Shaping a nanobody against a bacterial cupin domain

A tryptophan, with its broad double ring, sits on one of the strands of our target, a cupin domain-containing protein from Pseudomonadota. Around it lie greasy side chains, histidines and plenty of acidic residues. The binder is a nanobody, whose loops CDR1, CDR2 and CDR3 are mutated here round by round. All structures and outcomes come from computation, and none has been confirmed by experiment.

The target sequence: MSNLFDDLPRQADAELFTELLARDGLRIERIVSTGQSTPADQPYDQEHDEWVLLVKGAARLWIEGDGERDLRPGDHLLIPARRRHRVLWTPPDEPTVWLAIHLG

The starting nanobody: QVQLVESGGGLVQPGGSLRLSCAASGFIVYSYEMYWVRQAPGKGPEWLSHMGAFSNSIKYTDSVKGRFTISRDNAKNTLYLQMNSLKPDDTAVYYCVALNSGILPKYYWGQGTQVTVSS

In silico complex, binder last:
Amino acid sequence: MSNLFDDLPRQADAELFTELLARDGLRIERIVSTGQSTPADQPYDQEHDEWVLLVKGAARLWIEGDGERDLRPGDHLLIPARRRHRVLWTPPDEPTVWLAIHLG
Amino acid sequence: QVQLVESGGGLVQPGGSLRLSCAASGFIVYSYEMYWVRQAPGKGPEWLSHMGAFSNSIKYTDSVKGRFTISRDNAKNTLYLQMNSLKPDDTAVYYCVALNSGILPKYYWGQGTQVTVSS
Repeated sequence: MSNLFDDLPRQADAELFTELLARDGLRIERIVSTGQSTPADQPYDQEHDEWVLLVKGAARLWIEGDGERDLRPGDHLLIPARRRHRVLWTPPDEPTVWLAIHLG
Repeated sequence: QVQLVESGGGLVQPGGSLRLSCAASGFIVYSYEMYWVRQAPGKGPEWLSHMGAFSNSIKYTDSVKGRFTISRDNAKNTLYLQMNSLKPDDTAVYYCVALNSGILPKYYWGQGTQVTVSS
């Protein structure tokens, strides 16, 4: 048995990724952010849907076609295949914990 | 720990062929976006080929279409680049690149393998 809040750093140099489950057509991971954001100038093309849940912390997210959104714990969304998006901000002084499900 | 280790580079004459391998550990190759990228001396990186996560979708840049073939062996957790009809302009360090795509994308790069095409 494990908990998404086990071993959370208060700060880290980069996002922390922990794979929780991987099967054909499915990957589930925990992501921990401590103030990192998505660079605006990198090309991004993903061919699968991703479902995300913000479990702890906060974030501001931009999704092409939808605009900017503020996320709080319990908020979830589907990021459709081939939809560009960026995490614009997460708090630098506390962990933000995401659960991500990649659907192939 | 995500790791990518390229192999199969070397010296080859123009018109020759090489097959590059990229052994992946710490993730399932099928579940990440996979790329081959090369960097020639004094030039910026050139993104050559892409294989989509959970997908058989494949893309190539124009300079290598018809000569290079990306493939994936999920049982060996390995990505390949078959390079045919090699030209001196193909001389570069070749990198395997994996993208953990999604809400917070993260790129992982291998150490690279040198390919030299020369008479």

Residues are numbered sequentially along each chain, without an antibody numbering scheme. Mutations are always in the binder, and each round is compared with the reference, the best design up to that point. The starting nanobody cannot be placed on the target with confidence.

We begin with L99V, which shortens a CDR3 leucine that has no known partner. Does it weaken or strengthen the predicted grip? It weakens it. The variant has no reliable placement either, so contacts cannot say why, and Leu99 stays.

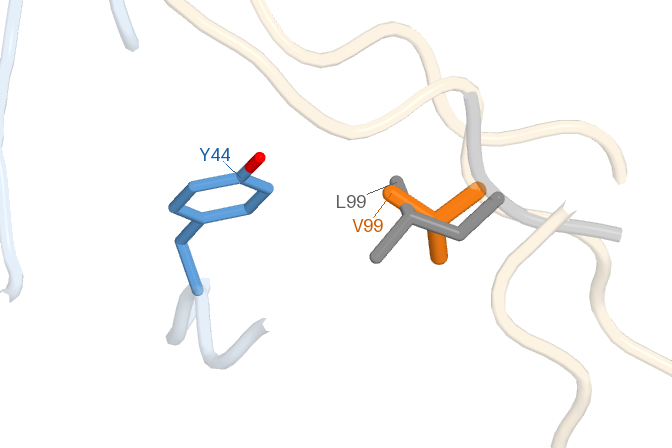
L99V near target Tyr44, with the old side chain in gray, the new one in orange and target residues in blue. The close-ups each come from a single predicted structure, whose polar contacts are dashed; only those that persist from model to model count as bonds in the text.

F54I/N100Y trades a CDR2 ring for a branched side chain and puts a ring into CDR3, both at positions without established contacts. Does this variant weaken or strengthen the modelled association? It weakens it. The binder's position remains uncertain, neither mutation can be blamed individually, and both are dropped.

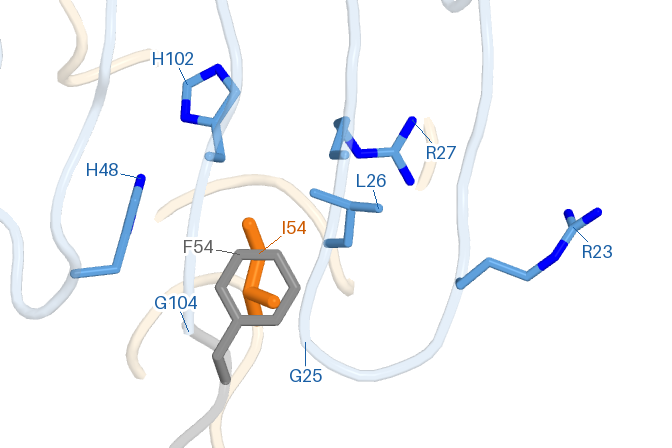
F54I, with target residues including Leu26, His48 and His102.

G102I gives a bulky side chain to a flexible CDR3 glycine, whose surroundings are also unsettled. What would you expect it to do to binding? The prediction is weaker binding, still with no trustworthy pose. The loop may need glycine's small size or freedom to bend, and the glycine is kept.

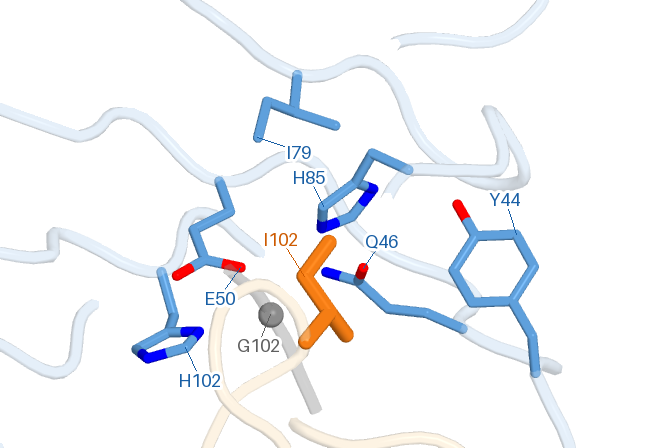
G102I, with target residues including Gln46, Glu50 and His85.

F54N changes the CDR2 phenylalanine on its own, replacing a ring of unknown contacts with a small polar amide. Is it a help, a hindrance or neither? A hindrance, by the computation. No convincing complex appears, though the result hints that the large nonpolar side chain is useful.

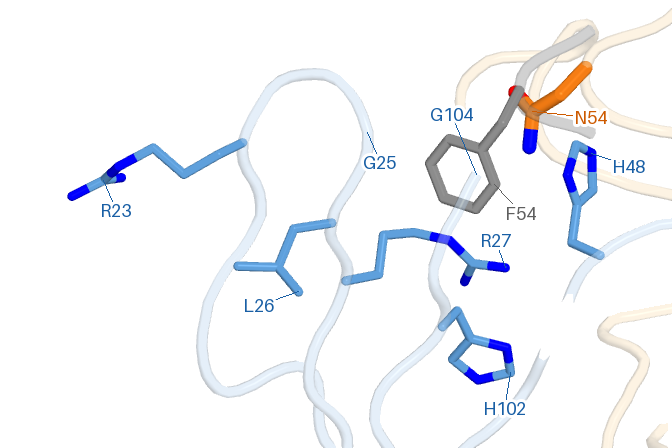
F54N, with target residues including Gly25, Leu26 and His48.

F54H keeps a ring at the same position but makes it smaller and more polar. Does it reduce predicted binding? Yes, it does, and the placement is again unresolved. Being aromatic is apparently not enough here, and the starting design remains the reference.

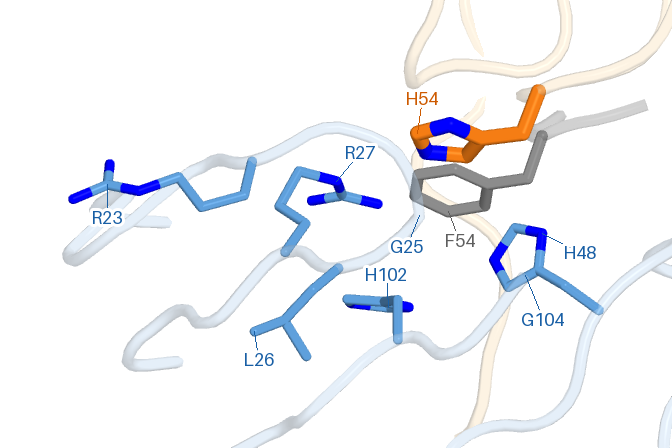
F54H, with target residues including Leu26, His48 and His102.

I28M/L104F puts a longer, more flexible side chain in CDR1 and a ring in CDR3, replacing residues with no defined partners. Does the modelled grip loosen or tighten? It tightens, and the binder now settles into a credible pose. Met28 rests on the target's Ala22, while Phe104 nestles among the target's Glu15, Phe17, Ile31, Ser33, Val87 and Trp98. A broad ring plausibly suits this largely hydrophobic patch better than leucine does, although the two mutations share the credit. This design becomes the reference.

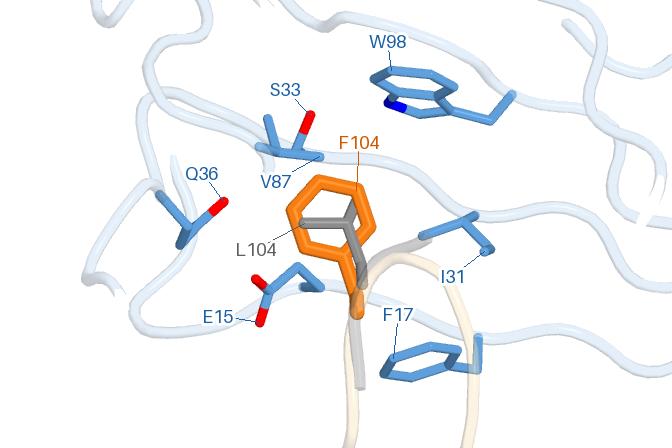
L104F, with target residues including Phe17, Ile31, Val87 and Trp98.

Y30N/P105Q replaces a CDR1 tyrosine that only grazes the target's Asp24 and Gly25, and a CDR3 proline that leans on the target's Tyr44. Is the predicted association weaker or stronger? Much stronger. Asn30 forms a hydrogen bond with Asp24, and Gln105 keeps the contact with Tyr44. Elsewhere, binder Asn100 comes to lie against target Phe17, while binder Ser31 gives up a hydrogen bond to target Arg27. A short amide is a good partner for a carboxylate, and removing proline may let CDR3 relax, but their contributions cannot be separated. Both mutations are carried forward.

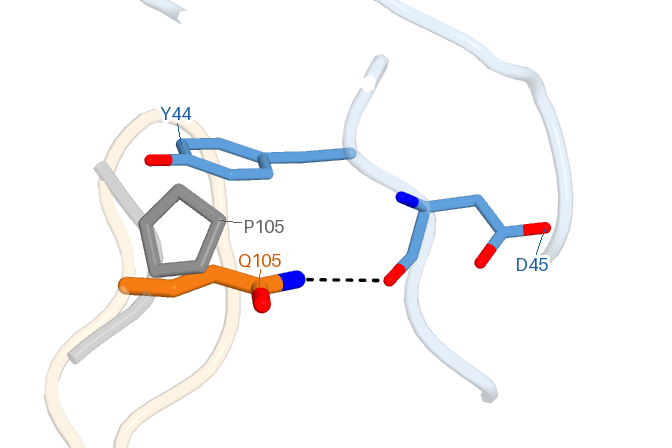
P105Q, with target Tyr44 and Asp45.

F54H/F104L alters two of the binder's phenylalanines. Phe54 lies against the target's Gly25, Leu26, His48, His102 and Gly104, and Phe104 against its Glu15, Phe17, Ile31, Val87 and Trp98. What should that do to binding? It is predicted to weaken it greatly, and the pose is no longer dependable. The rings probably anchor separate patches, which fits the earlier rounds at both positions, though this pair does not show which matters more. The reference stands.

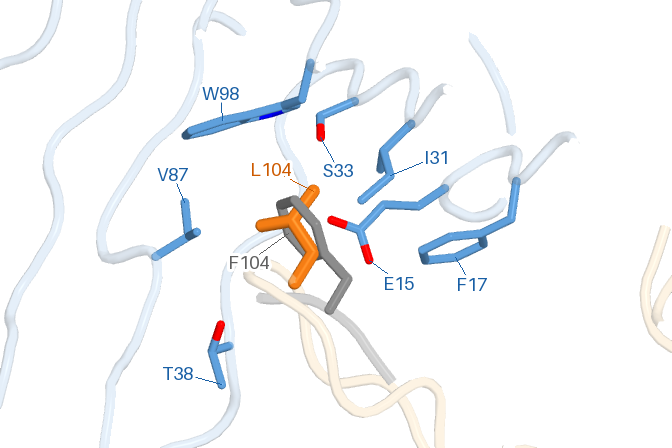
F104L, with target residues including Phe17, Ile31, Val87 and Trp98.

F104K/K106F swaps a ring and a charge within CDR3, where Phe104 occupies the patch at target Trp98 and Lys106 touches target Phe17. Would you call it a help or a hindrance? A large hindrance in the model. Lys104 makes a salt bridge with target Glu15 and a hydrogen bond to the backbone of target Gln36. It still meets Phe17, Ile31 and Val87 but loses Trp98, while Phe106 simply takes over the contact with Phe17. The new polar bonds likely cannot repay the loss of a ring from greasy surroundings, although position 106 may contribute too. The swap is discarded.

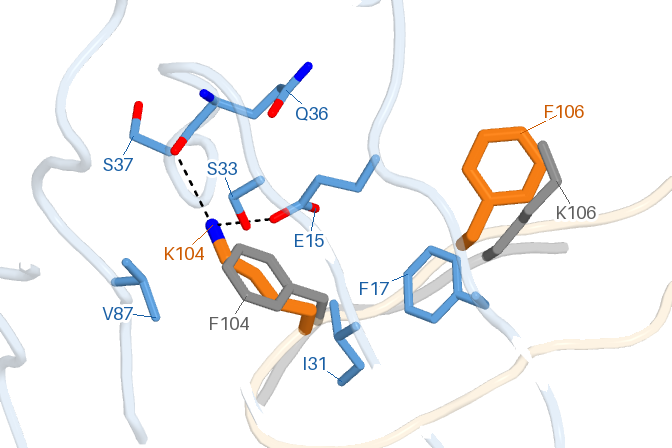
F104K/K106F, with target residues including Glu15, Phe17 and Gln36.

S31T adds a methyl group to a CDR1 serine that sits against the target's Arg27 and hydrogen-bonds to it through its own backbone. Does this reduce computed binding? No, it increases it. Thr31 makes the same contacts, so they do not explain the gain. The branched side chain may steady the loop or fit the arginine more snugly. Thr31 joins the reference.

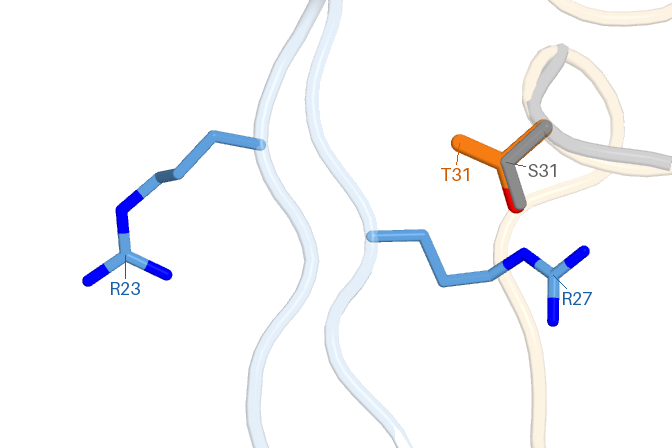
S31T, with target Arg23 and Arg27.

T31V/Y32P replaces that threonine's hydroxyl with a methyl and turns its neighbor into proline. Both old residues lie against target Arg27, and Thr31 supplies the backbone hydrogen bond. Is the predicted grip weaker or stronger? Far weaker, and the binder can no longer be positioned reliably. Proline may distort CDR1 while removing a ring from the arginine, and the hydroxyl may be missed as well. Neither mutation is kept.

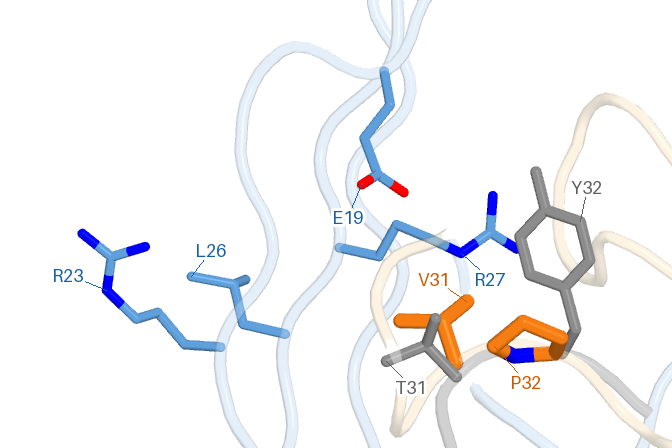
T31V/Y32P laid onto the earlier design's pose, with target Glu19, Arg23, Leu26 and Arg27.

A53Y/Q105I enlarges a CDR2 alanine that just brushes target His48 and replaces the CDR3 glutamine resting on target Tyr44. Does the variant weaken or strengthen the modelled association? It weakens it sharply. Tyr53 presses on His48, Ile105 meets target Gln42 instead of Tyr44, and binder Ser101 reaches target Gln46. However, binder Met28 leaves target Ala22 and Arg23, binder Asn100 leaves target Phe17, and binder Glu33 ends up near the target's like-charged Glu47. The mutations seem to buy local contacts at the expense of the wider fit, and the reference is unchanged.

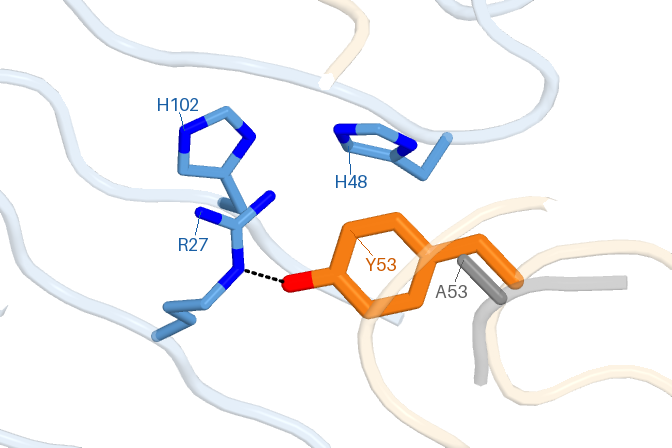
A53Y, with target Arg27, His48 and His102.

T31P returns to the threonine that touches target Arg27 and bonds to it through the backbone. What would you expect for binding? The model has it falling steeply. Pro31 still touches Arg27, but the backbone hydrogen bond is gone, as is binder Met28's contact with target Arg23. Binder Tyr32 gains hydrogen bonds to target Glu19 and Arg27, and binder Phe54 reaches target Leu103, without making up the difference. Proline's rigid ring probably forces CDR1 out of its favored shape, so Thr31 stays.

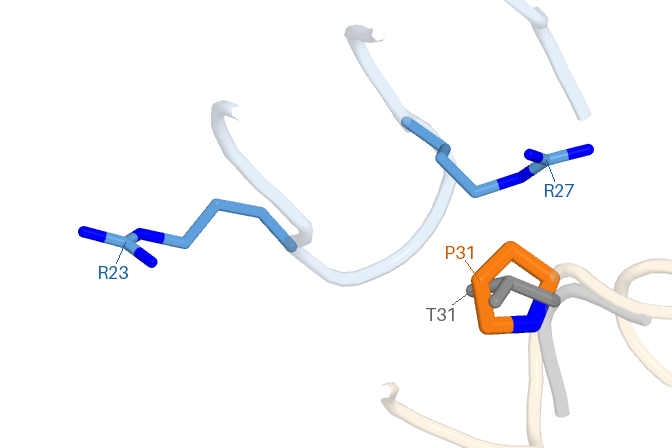
T31P, with target Arg23 and Arg27.

G102E places an acid at the CDR3 glycine whose backbone hydrogen-bonds to target His85. Help, hindrance or neither? It is computed to be a major hindrance, and the binder shifts on the target. Glu102 touches His85 and target Gln46, with hydrogen bonds to Gln46 replacing the one to His85. Binder Glu33 moves against target Gln46 and Glu47, and binder Met28 loses target Arg23. Since isoleucine also fared worse here, the likely trouble is fitting a sizeable side chain, perhaps compounded by adding charge to an acidic site. The glycine remains.

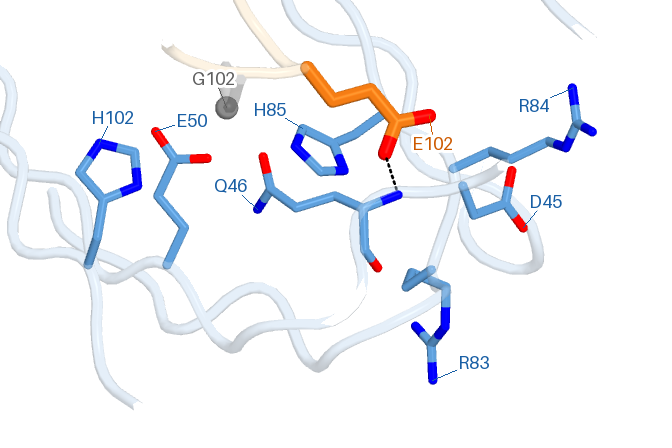
G102E, with target residues including Gln46, Glu50 and His85.

F27L/F104Y shrinks a CDR1 residue that only skims target Glu19 and adds a hydroxyl to the ring beside target Trp98. Does it reduce predicted binding? Yes, it does. Leu27 still skims Glu19 and Tyr104 keeps the phenylalanine's partners, so the contacts offer no explanation. The hydroxyl may be awkward in a greasy patch, or Phe27 may support the shape of CDR1. Both phenylalanines are retained.

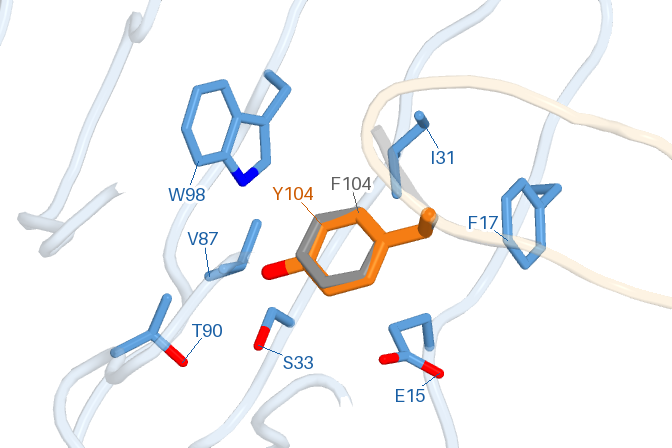
F104Y, with target residues including Phe17, Ile31, Val87 and Trp98.

G52N adds an amide to a CDR2 glycine in glancing contact with target Glu47. Does the modelled grip weaken or strengthen? It weakens. Asn52 is no more engaged with Glu47, and binder Ser101 gains a hydrogen bond to the backbone of target Asp45. These contacts do not account for the decline, which may reflect a loop that prefers glycine. The mutation is left out.

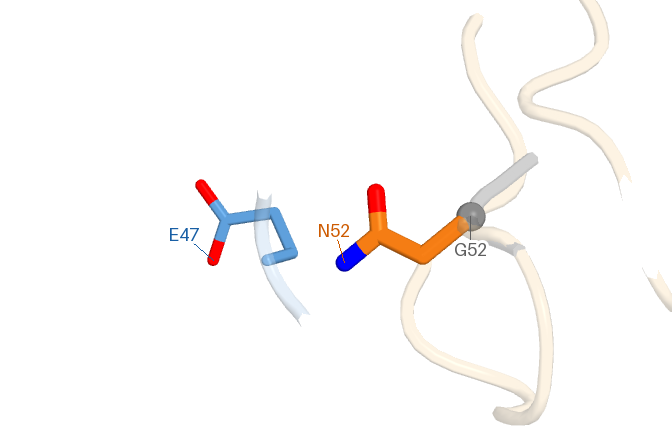
G52N, with target Glu47.

The best design overall is therefore the one carrying I28M/Y30N/S31T/L104F/P105Q. It has a confidently modelled interface and is predicted to bind far better than the start.

Its sequence: QVQLVESGGGLVQPGGSLRLSCAASGFMVNTYEMYWVRQAPGKGPEWLSHMGAFSNSIKYTDSVKGRFTISRDNAKNTLYLQMNSLKPDDTAVYYCVALNSGIFQKYYWGQGTQVTVSS

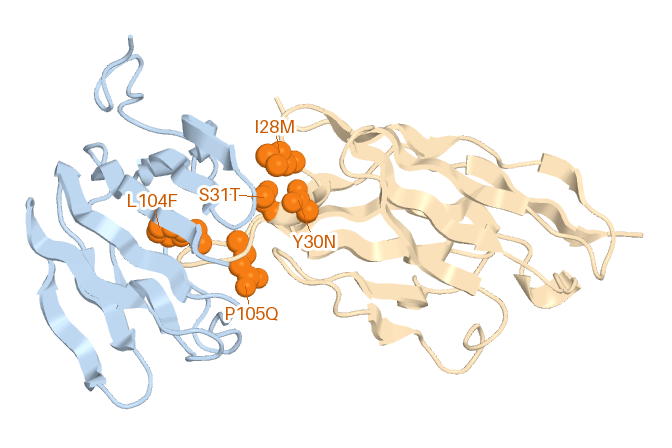
The final complex, with the target in pale blue, the binder in pale orange and side chains that differ from the start as orange spheres.

For this target, the predictions favor a hydrophobic CDR3 tip. Binder Phe104 covers the patch around target Phe17, Ile31, Val87 and Trp98. Binder Ile103, never varied here, lies against target Val52, Ile79, Val87 and Trp98, and its backbone bonds to target Glu50. A second phenylalanine, at binder position 54, suits the surface at target Leu26, His48 and His102.

Around those anchors, the favored binder side chains are mostly modest and polar: Asn30 for target Asp24, Thr31 beside Tyr32 for target Arg27, Asn100 bonding to target Arg27 and Glu29, and Gln105 on target Tyr44. Binder Met28 adds flexible packing on target Ala22 and Arg23.

The predictions argue against smaller or more polar replacements for the anchoring phenylalanines, proline at binder positions 31 or 32, and larger residues in place of binder Gly52 and Gly102. They also favor preserving the overall fit, since several variants gain a hydrogen bond or salt bridge and are still expected to bind less well.